The target is a PqqD family protein of the HPr-rel-A system from Nitrosomonadaceae. Its modelled binding site is mostly helical, with neighbouring strand and loop residues, and the binder is an antibody Fv.

Target sequence: MSTHSFWQSNNFQTLLIEDWGDEYTVFQPDSGKTHYLNQMSMHILSFLNQHSASVFDISSHLGEQFEQNSDKEFQQNIQKILYHLDALGLIKKVK

Starting heavy and light chains: VH: EVTLKESGPALVKPTQTLTLTCTFSGFSLRKPLNGVGWIRQPPGKALEWLANIWSLDIKEYNPSLKNRLTISKDTSKNQVVLTMTNMDPVDTATYYCARAYINGFDVWGQGTMVTVSS VL: DIQMTQSPSSLSASVGDRVTITCLASEDIGYALAWYQQKPGKAPKLLIYAASRLQSGVPSRFSGSGSGTDYTLTISSLQPEDFATYYCQQNYKNPYTFGGGTKVEIK

Residues are numbered sequentially along each chain. Every structure and binding outcome here is computed, not measured. Each variant is built on and compared with the template, the best design so far.

## Variant 1

What does heavy Ser55Val + Tyr101Trp do to binding?

Prediction: The pair is predicted to weaken binding greatly. Heavy Ser55 only grazes target His43, as heavy Tyr101 does target Asp19, yet the variant has no reliable bound structure. Such faint contacts do not explain the loss, and the starting design remains the template.

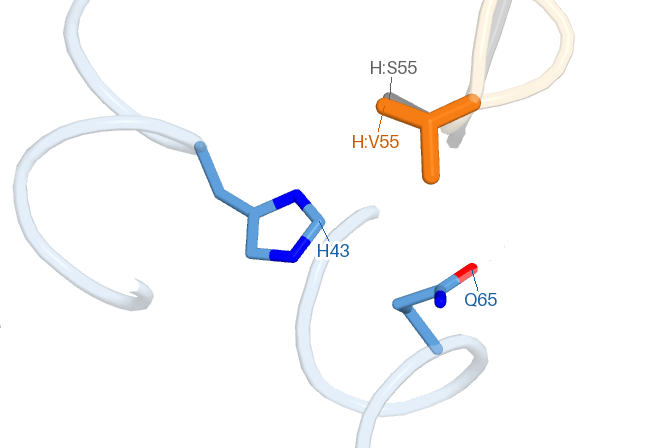
Heavy Ser55Val near target His43 and Gln65, with the old side chain gray, the new one orange and target residues blue. Here and below, any dashes link polar atoms that lie close in one sampled model; the discussion ignores those that don't recur across predictions.

## Variant 2

How does heavy Leu56Phe + Ile58Leu fare?

Prediction: Predicted binding is much weaker, and neither swap is kept. In CDR-H2, heavy Leu56 rests against target Phe47, Leu62 and Gln65, while heavy Ile58 meets target Phe47, Gln50 and His51. Both positions stay hydrophobic, but the antibody can no longer be placed confidently, which suggests that shape matters here.

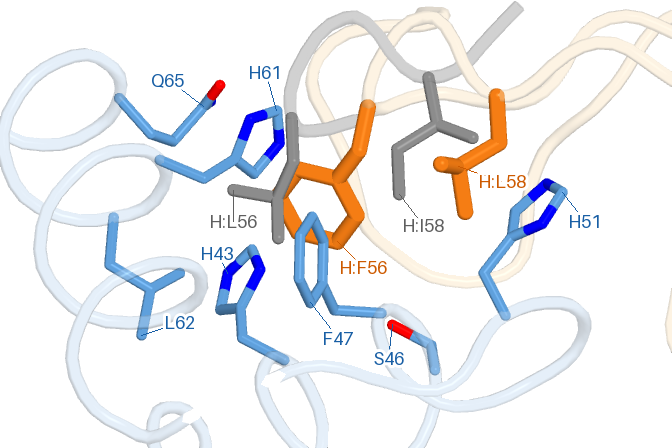
Heavy Leu56Phe + Ile58Leu beside target Phe47, His51, Leu62 and Gln65.

## Variant 3

What follows from heavy Lys31Leu + Leu33Tyr in CDR-H1?

Prediction: These swaps are predicted to destabilize the complex severely and are dropped. Heavy Lys31 forms a salt bridge with target Asp19, and heavy Leu33 nestles against target Ile17, Tyr24 and Met42. Leucine cannot pair with a charge, and tyrosine may crowd the patch. With no dependable structure, either could be responsible.

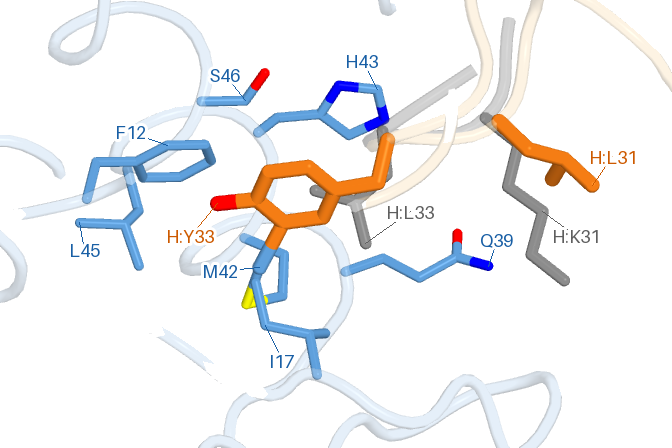
Heavy Lys31Leu + Leu33Tyr with target Phe12, Ile17 and Met42.

## Variant 4

What is the effect of light Tyr96Trp?

Prediction: The swap is predicted to strengthen binding and joins the template. Neither ring at this CDR-L3 position touches the target consistently, so direct contacts do not explain the gain. The larger indole might support neighbouring loops where the heavy and light chains meet.

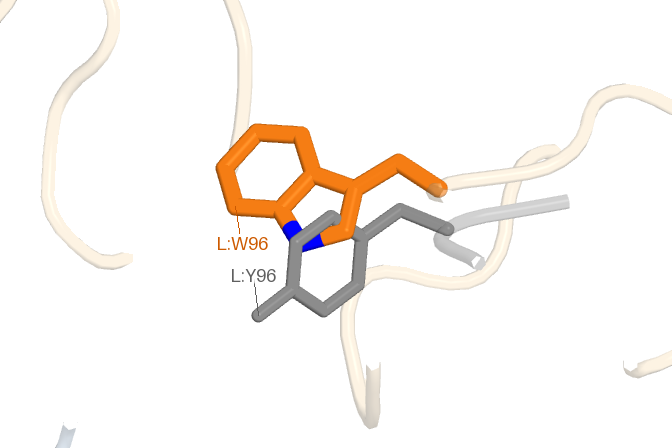
Light Tyr96Trp, with no target residue near enough to draw.

## Variant 5

How does the complex respond to heavy Leu56Tyr?

Prediction: Predicted binding is sharply reduced, so leucine stays. In the current template, heavy Leu56 sits among target His43, Phe47, His61, Leu62, Gln65 and Phe66, with a backbone hydrogen bond to target His61. Tyrosine yields no convincing complex, perhaps because its long, flat side chain fits this pocket poorly.

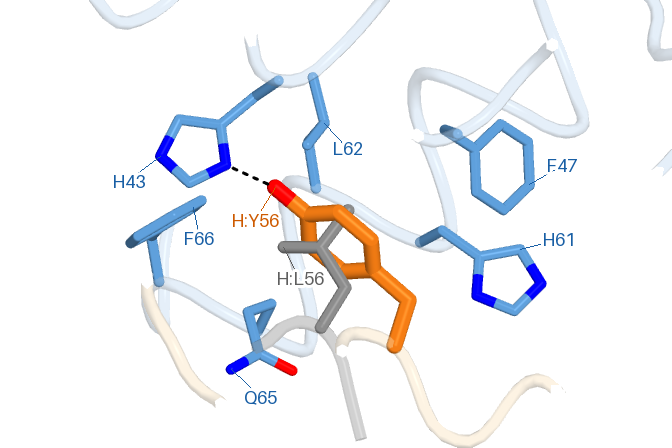
Heavy Leu56Tyr among target Phe47, His61, Leu62 and Phe66.

## Variant 6

What happens with heavy Leu56Thr?

Prediction: Threonine is predicted to weaken binding drastically and is not kept. No trustworthy bound arrangement emerges. Shorter and more polar than leucine, it probably cannot cover target Phe47 and Leu62 as well.

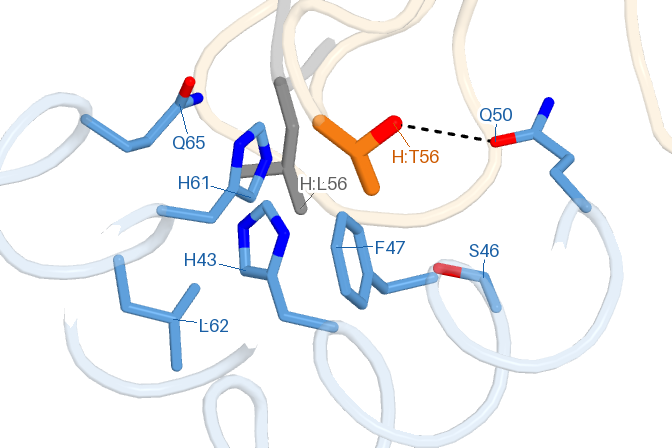
Heavy Leu56Thr facing target His43, Phe47 and Leu62.

## Variant 7

Where does heavy Pro32Leu + Ile58His leave binding?

Prediction: Predicted binding is far weaker, and the template stands. Heavy Pro32 lies against target Tyr24, Gln39, Met42 and His43, and heavy Ile58 helps cover target Phe47. The variant's placement is uncertain. Losing proline's compact ring, adding a polar histidine, or both may be to blame.

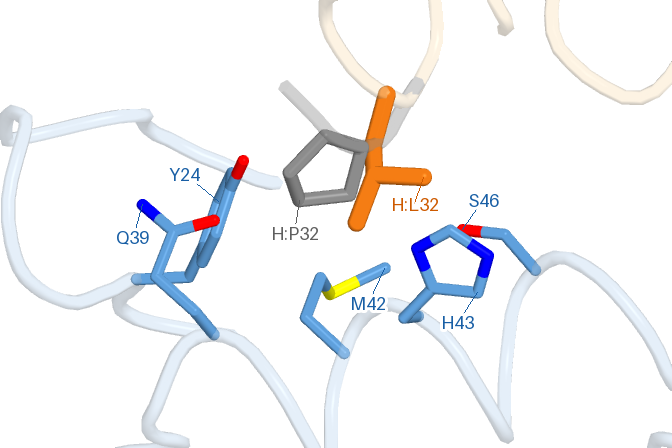
Heavy Pro32Leu next to target Tyr24, Gln39, Met42 and His43.

## Variant 8

What does heavy Trp54Tyr change?

Prediction: Predicted binding is essentially unchanged, and the template keeps tryptophan. Either aromatic side chain leans on target Gln50, so the smaller ring appears sufficient. Heavy Pro32 loses its contact with target Gln39 at little apparent cost.

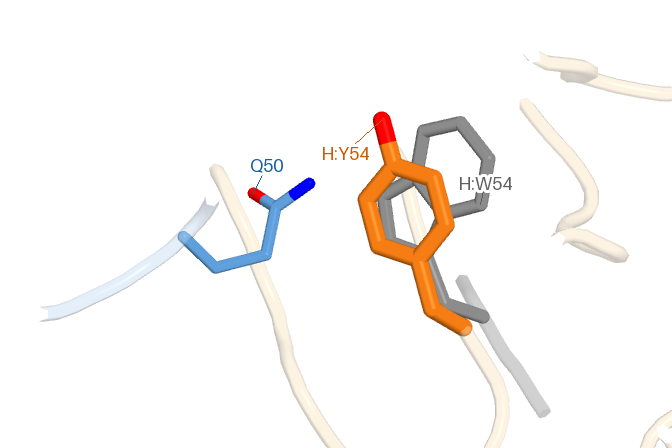
Heavy Trp54Tyr beside target Gln50.

## Variant 9

How does heavy Pro32Thr compare with the template?

Prediction: This swap alone is predicted to destabilize the complex greatly, so proline stays. The fit against target Tyr24, Met42 and His43 gives way to an uncertain structure. Proline restricts the backbone and presents a nonpolar ring, and threonine probably replaces neither function.

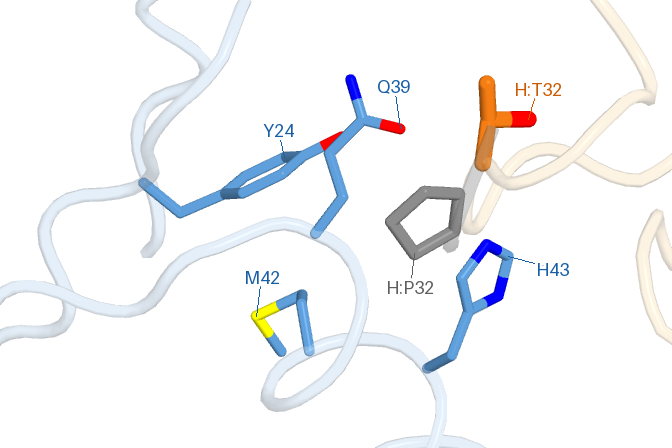
Heavy Pro32Thr, overlaid on the template's pose, with target Tyr24, Met42 and His43.

## Variant 10

What results from heavy Arg30Tyr + Tyr101Trp?

Prediction: Predicted binding is about the same, and neither swap is adopted. Heavy Arg30 has a backbone hydrogen bond to target His43, which tyrosine merely brushes. At heavy 101, tryptophan loses the faint contact with target Asp19. Its tolerance here points toward heavy Ser55Val as the problem in variant 1, although the backgrounds differ.

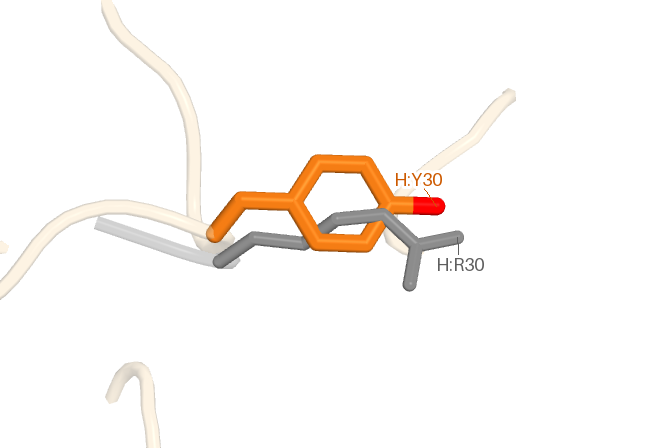
Heavy Arg30Tyr, with no target residue within drawing range.

## Variant 11

What does heavy Leu56Phe do on its own?

Prediction: Phenylalanine is predicted to weaken binding severely and is discarded. Leucine's seat by target Phe47, Leu62 and Phe66 is not reliably reproduced, so hydrophobicity alone seems insufficient. This swap could account for the loss in variant 2.

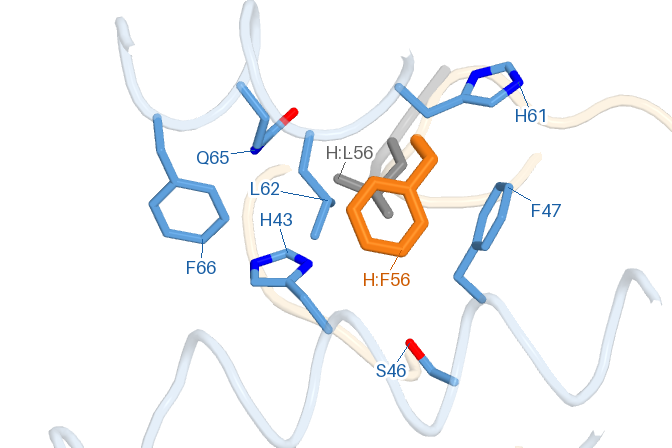
Heavy Leu56Phe amid target Phe47, Leu62 and Phe66.

## Variant 12

How does heavy Pro32Ile + Ile102Phe affect the complex?

Prediction: Predicted binding is greatly reduced, leaving the template as it is. Heavy Ile102 in CDR-H3 contacts target Phe12 and Ile17, and the variant has no well-defined binding mode. Removing heavy Pro32 from beside target Tyr24 and Met42 may be enough to explain this, so phenylalanine cannot be judged separately.

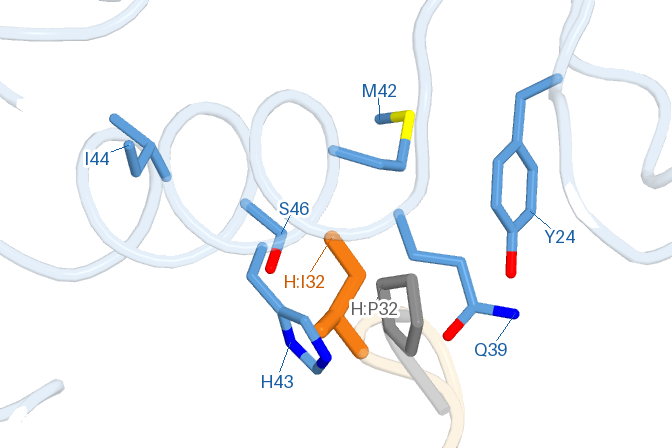
Heavy Pro32Ile, overlaid on the template's pose, near target Tyr24, Met42 and His43.

## Variant 13

What comes of heavy Pro32His + Ser55Tyr?

Prediction: Together they are predicted to destabilize the complex sharply, and both are dropped. Heavy Pro32 and, more loosely, heavy Ser55 border target His43. Bulky rings may crowd that helix or reshape the antibody's loops, but the structure is too uncertain to tell.

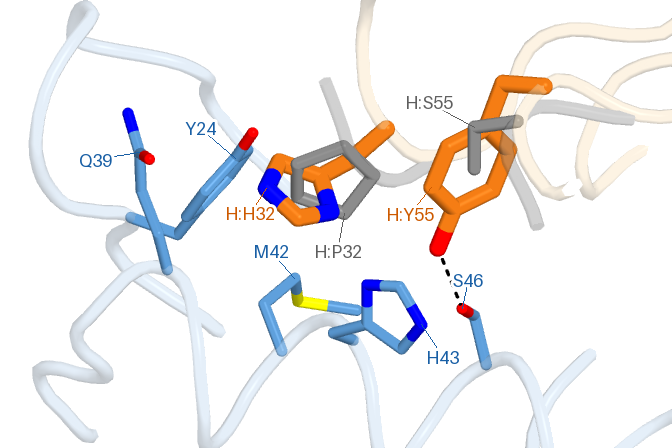
Heavy Pro32His + Ser55Tyr around target Tyr24, Met42, His43 and Ser46.

## Variant 14

How does binding respond to heavy Asp57Ser + Tyr101Arg?

Prediction: Predicted binding is much weaker, so the template holds. Heavy Asp57 skims target Gln65, and heavy Tyr101 skims target Asp19. Arginine could in principle pair with that target aspartate, but no credible complex forms in the prediction. The old contacts leave the loss unexplained.

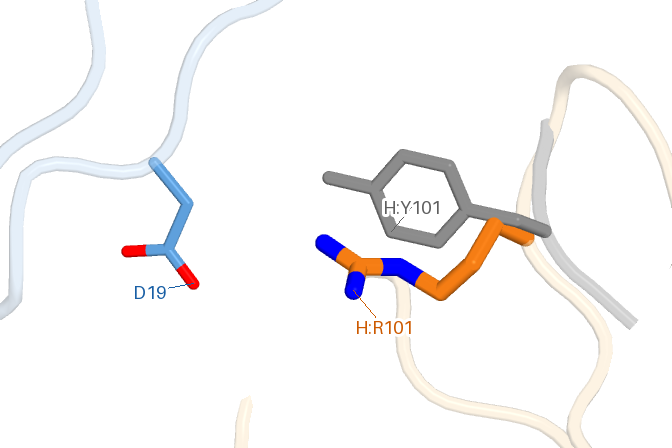
Heavy Tyr101Arg near target Asp19.

## Variant 15

What is the outcome of light Gly30Asn + Asn94Tyr?

Prediction: Predicted binding is improved, and both swaps enter the template. Neither original residue has a lasting target contact. Now light Asn30 hydrogen-bonds to target Asn11, and light Tyr94 to target Gln50, presumably because the longer polar side chains can reach these amides.

Elsewhere, heavy Leu33 gains a contact with target Phe12 and a backbone hydrogen bond to target Ser46, while heavy Trp54 adds a hydrogen bond to target Gln50. The credit cannot be divided between the swaps.

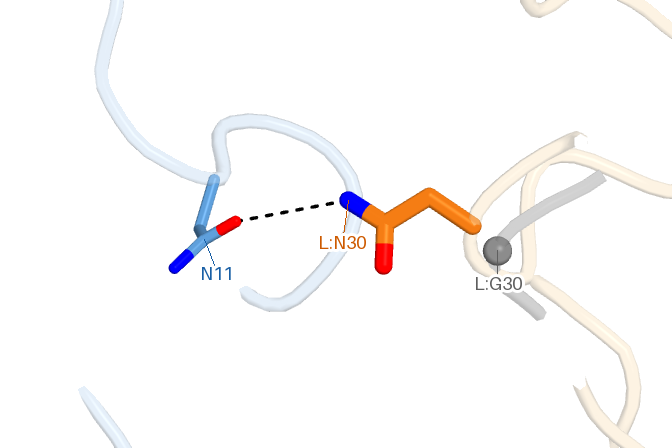
Light Gly30Asn beside target Asn11.

## Variant 16

How does heavy Ser55Pro perform?

Prediction: Predicted binding is roughly unchanged, and serine stays. Proline retains the slight touch on target His43 but not target Gln65. Heavy Leu33 loses its backbone bond to target Ser46, and heavy Asn103 its packing against target Gln13, suggesting that neither is essential.

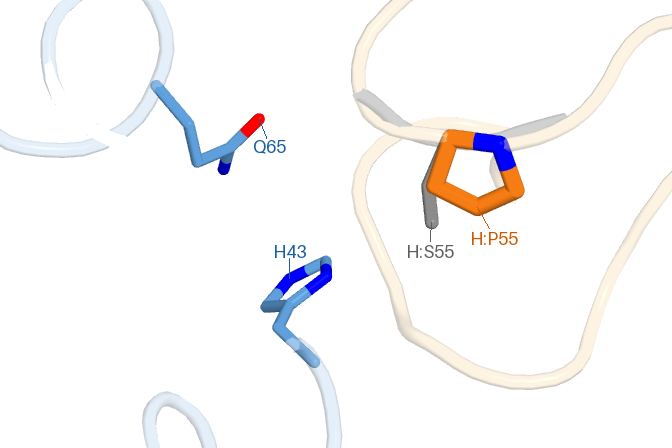
Heavy Ser55Pro with target His43 and Gln65.

## Variant 17

What does heavy Leu56Asn do to the complex?

Prediction: Asparagine is predicted to destabilize it greatly and is rejected. Although close to leucine in size, it gives no reliable bound structure. Burying an amide against target Phe47 and Leu62 probably costs hydration without replacing leucine's nonpolar contact.

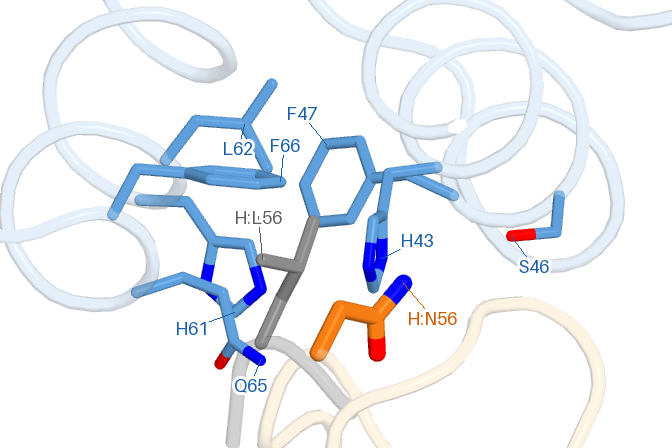
Heavy Leu56Asn among target Phe47, His61, Leu62 and Gln65.

## Variant 18

What happens with heavy Ile58Leu + Ile102Leu?

Prediction: Predicted binding is stronger, and both swaps are kept. Heavy Leu58 preserves the contacts with target Phe47 and Gln50 and reaches target His51, which isoleucine misses in the current template. Heavy Leu102 settles against target Ile17, where isoleucine now only grazes target Phe12 and Ile17. Moving the branch point outward may improve the fit, though neither swap is tested alone.

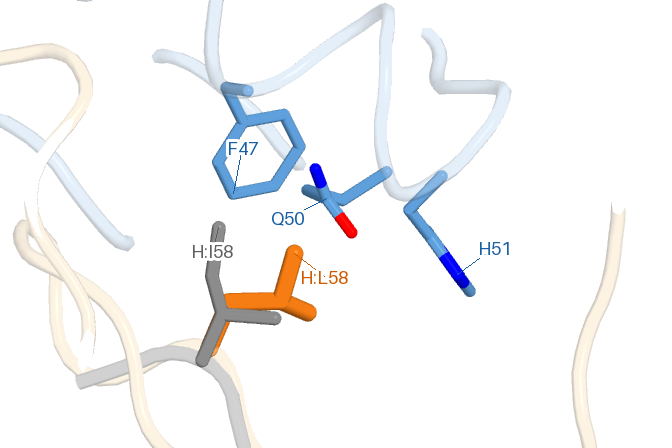
Heavy Ile58Leu against target Phe47, Gln50 and His51.

## What the target wants

The best design is variant 18, carrying heavy Ile58Leu + Ile102Leu and light Gly30Asn + Asn94Tyr + Tyr96Trp. Its predicted binding is much stronger than the starting design's, and its interface is modelled with moderate confidence.

Best design: VH: EVTLKESGPALVKPTQTLTLTCTFSGFSLRKPLNGVGWIRQPPGKALEWLANIWSLDLKEYNPSLKNRLTISKDTSKNQVVLTMTNMDPVDTATYYCARAYLNGFDVWGQGTMVTVSS VL: DIQMTQSPSSLSASVGDRVTITCLASEDINYALAWYQQKPGKAPKLLIYAASRLQSGVPSRFSGSGSGTDYTLTISSLQPEDFATYYCQQNYKYPWTFGGGTKVEIK

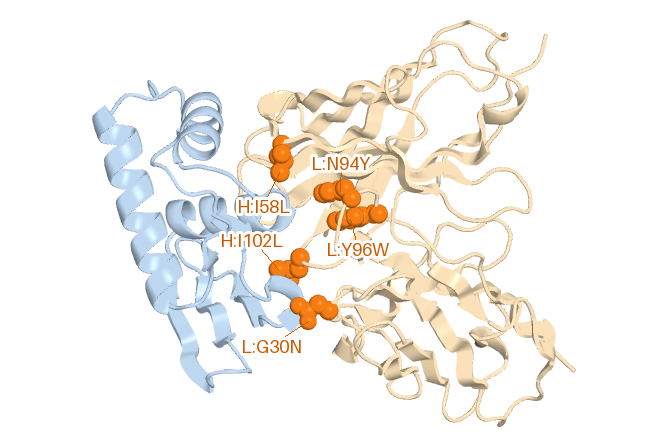
The whole final complex, with the target pale blue, the binder pale orange and side chains that differ from the start as orange spheres.

The predictions favor a closely fitted nonpolar core from the heavy chain. Heavy 56 needs leucine against target Phe47 and Leu62, since the aromatic and polar replacements tried all fare far worse. Heavy 32 favors proline against target Tyr24, Met42 and His43. Heavy Lys31, paired with target Asp19, and heavy Leu33, against target Ile17, also look worth preserving, though they are only changed together.

Around that core, the predictions favor leucines together at heavy 58 and 102, an aromatic ring at heavy 54, and hydrogen-bonding side chains at light 30 and 94 for target Asn11 and Gln50. Tryptophan is preferred at light 96 despite having no steady target contact.

The main changes to avoid are replacing heavy Leu56 or Pro32. Light contact is also no guarantee of freedom: heavy 55 accepts proline, but the pairs containing valine or tyrosine there, like heavy Asp57Ser + Tyr101Arg, are predicted to weaken binding greatly.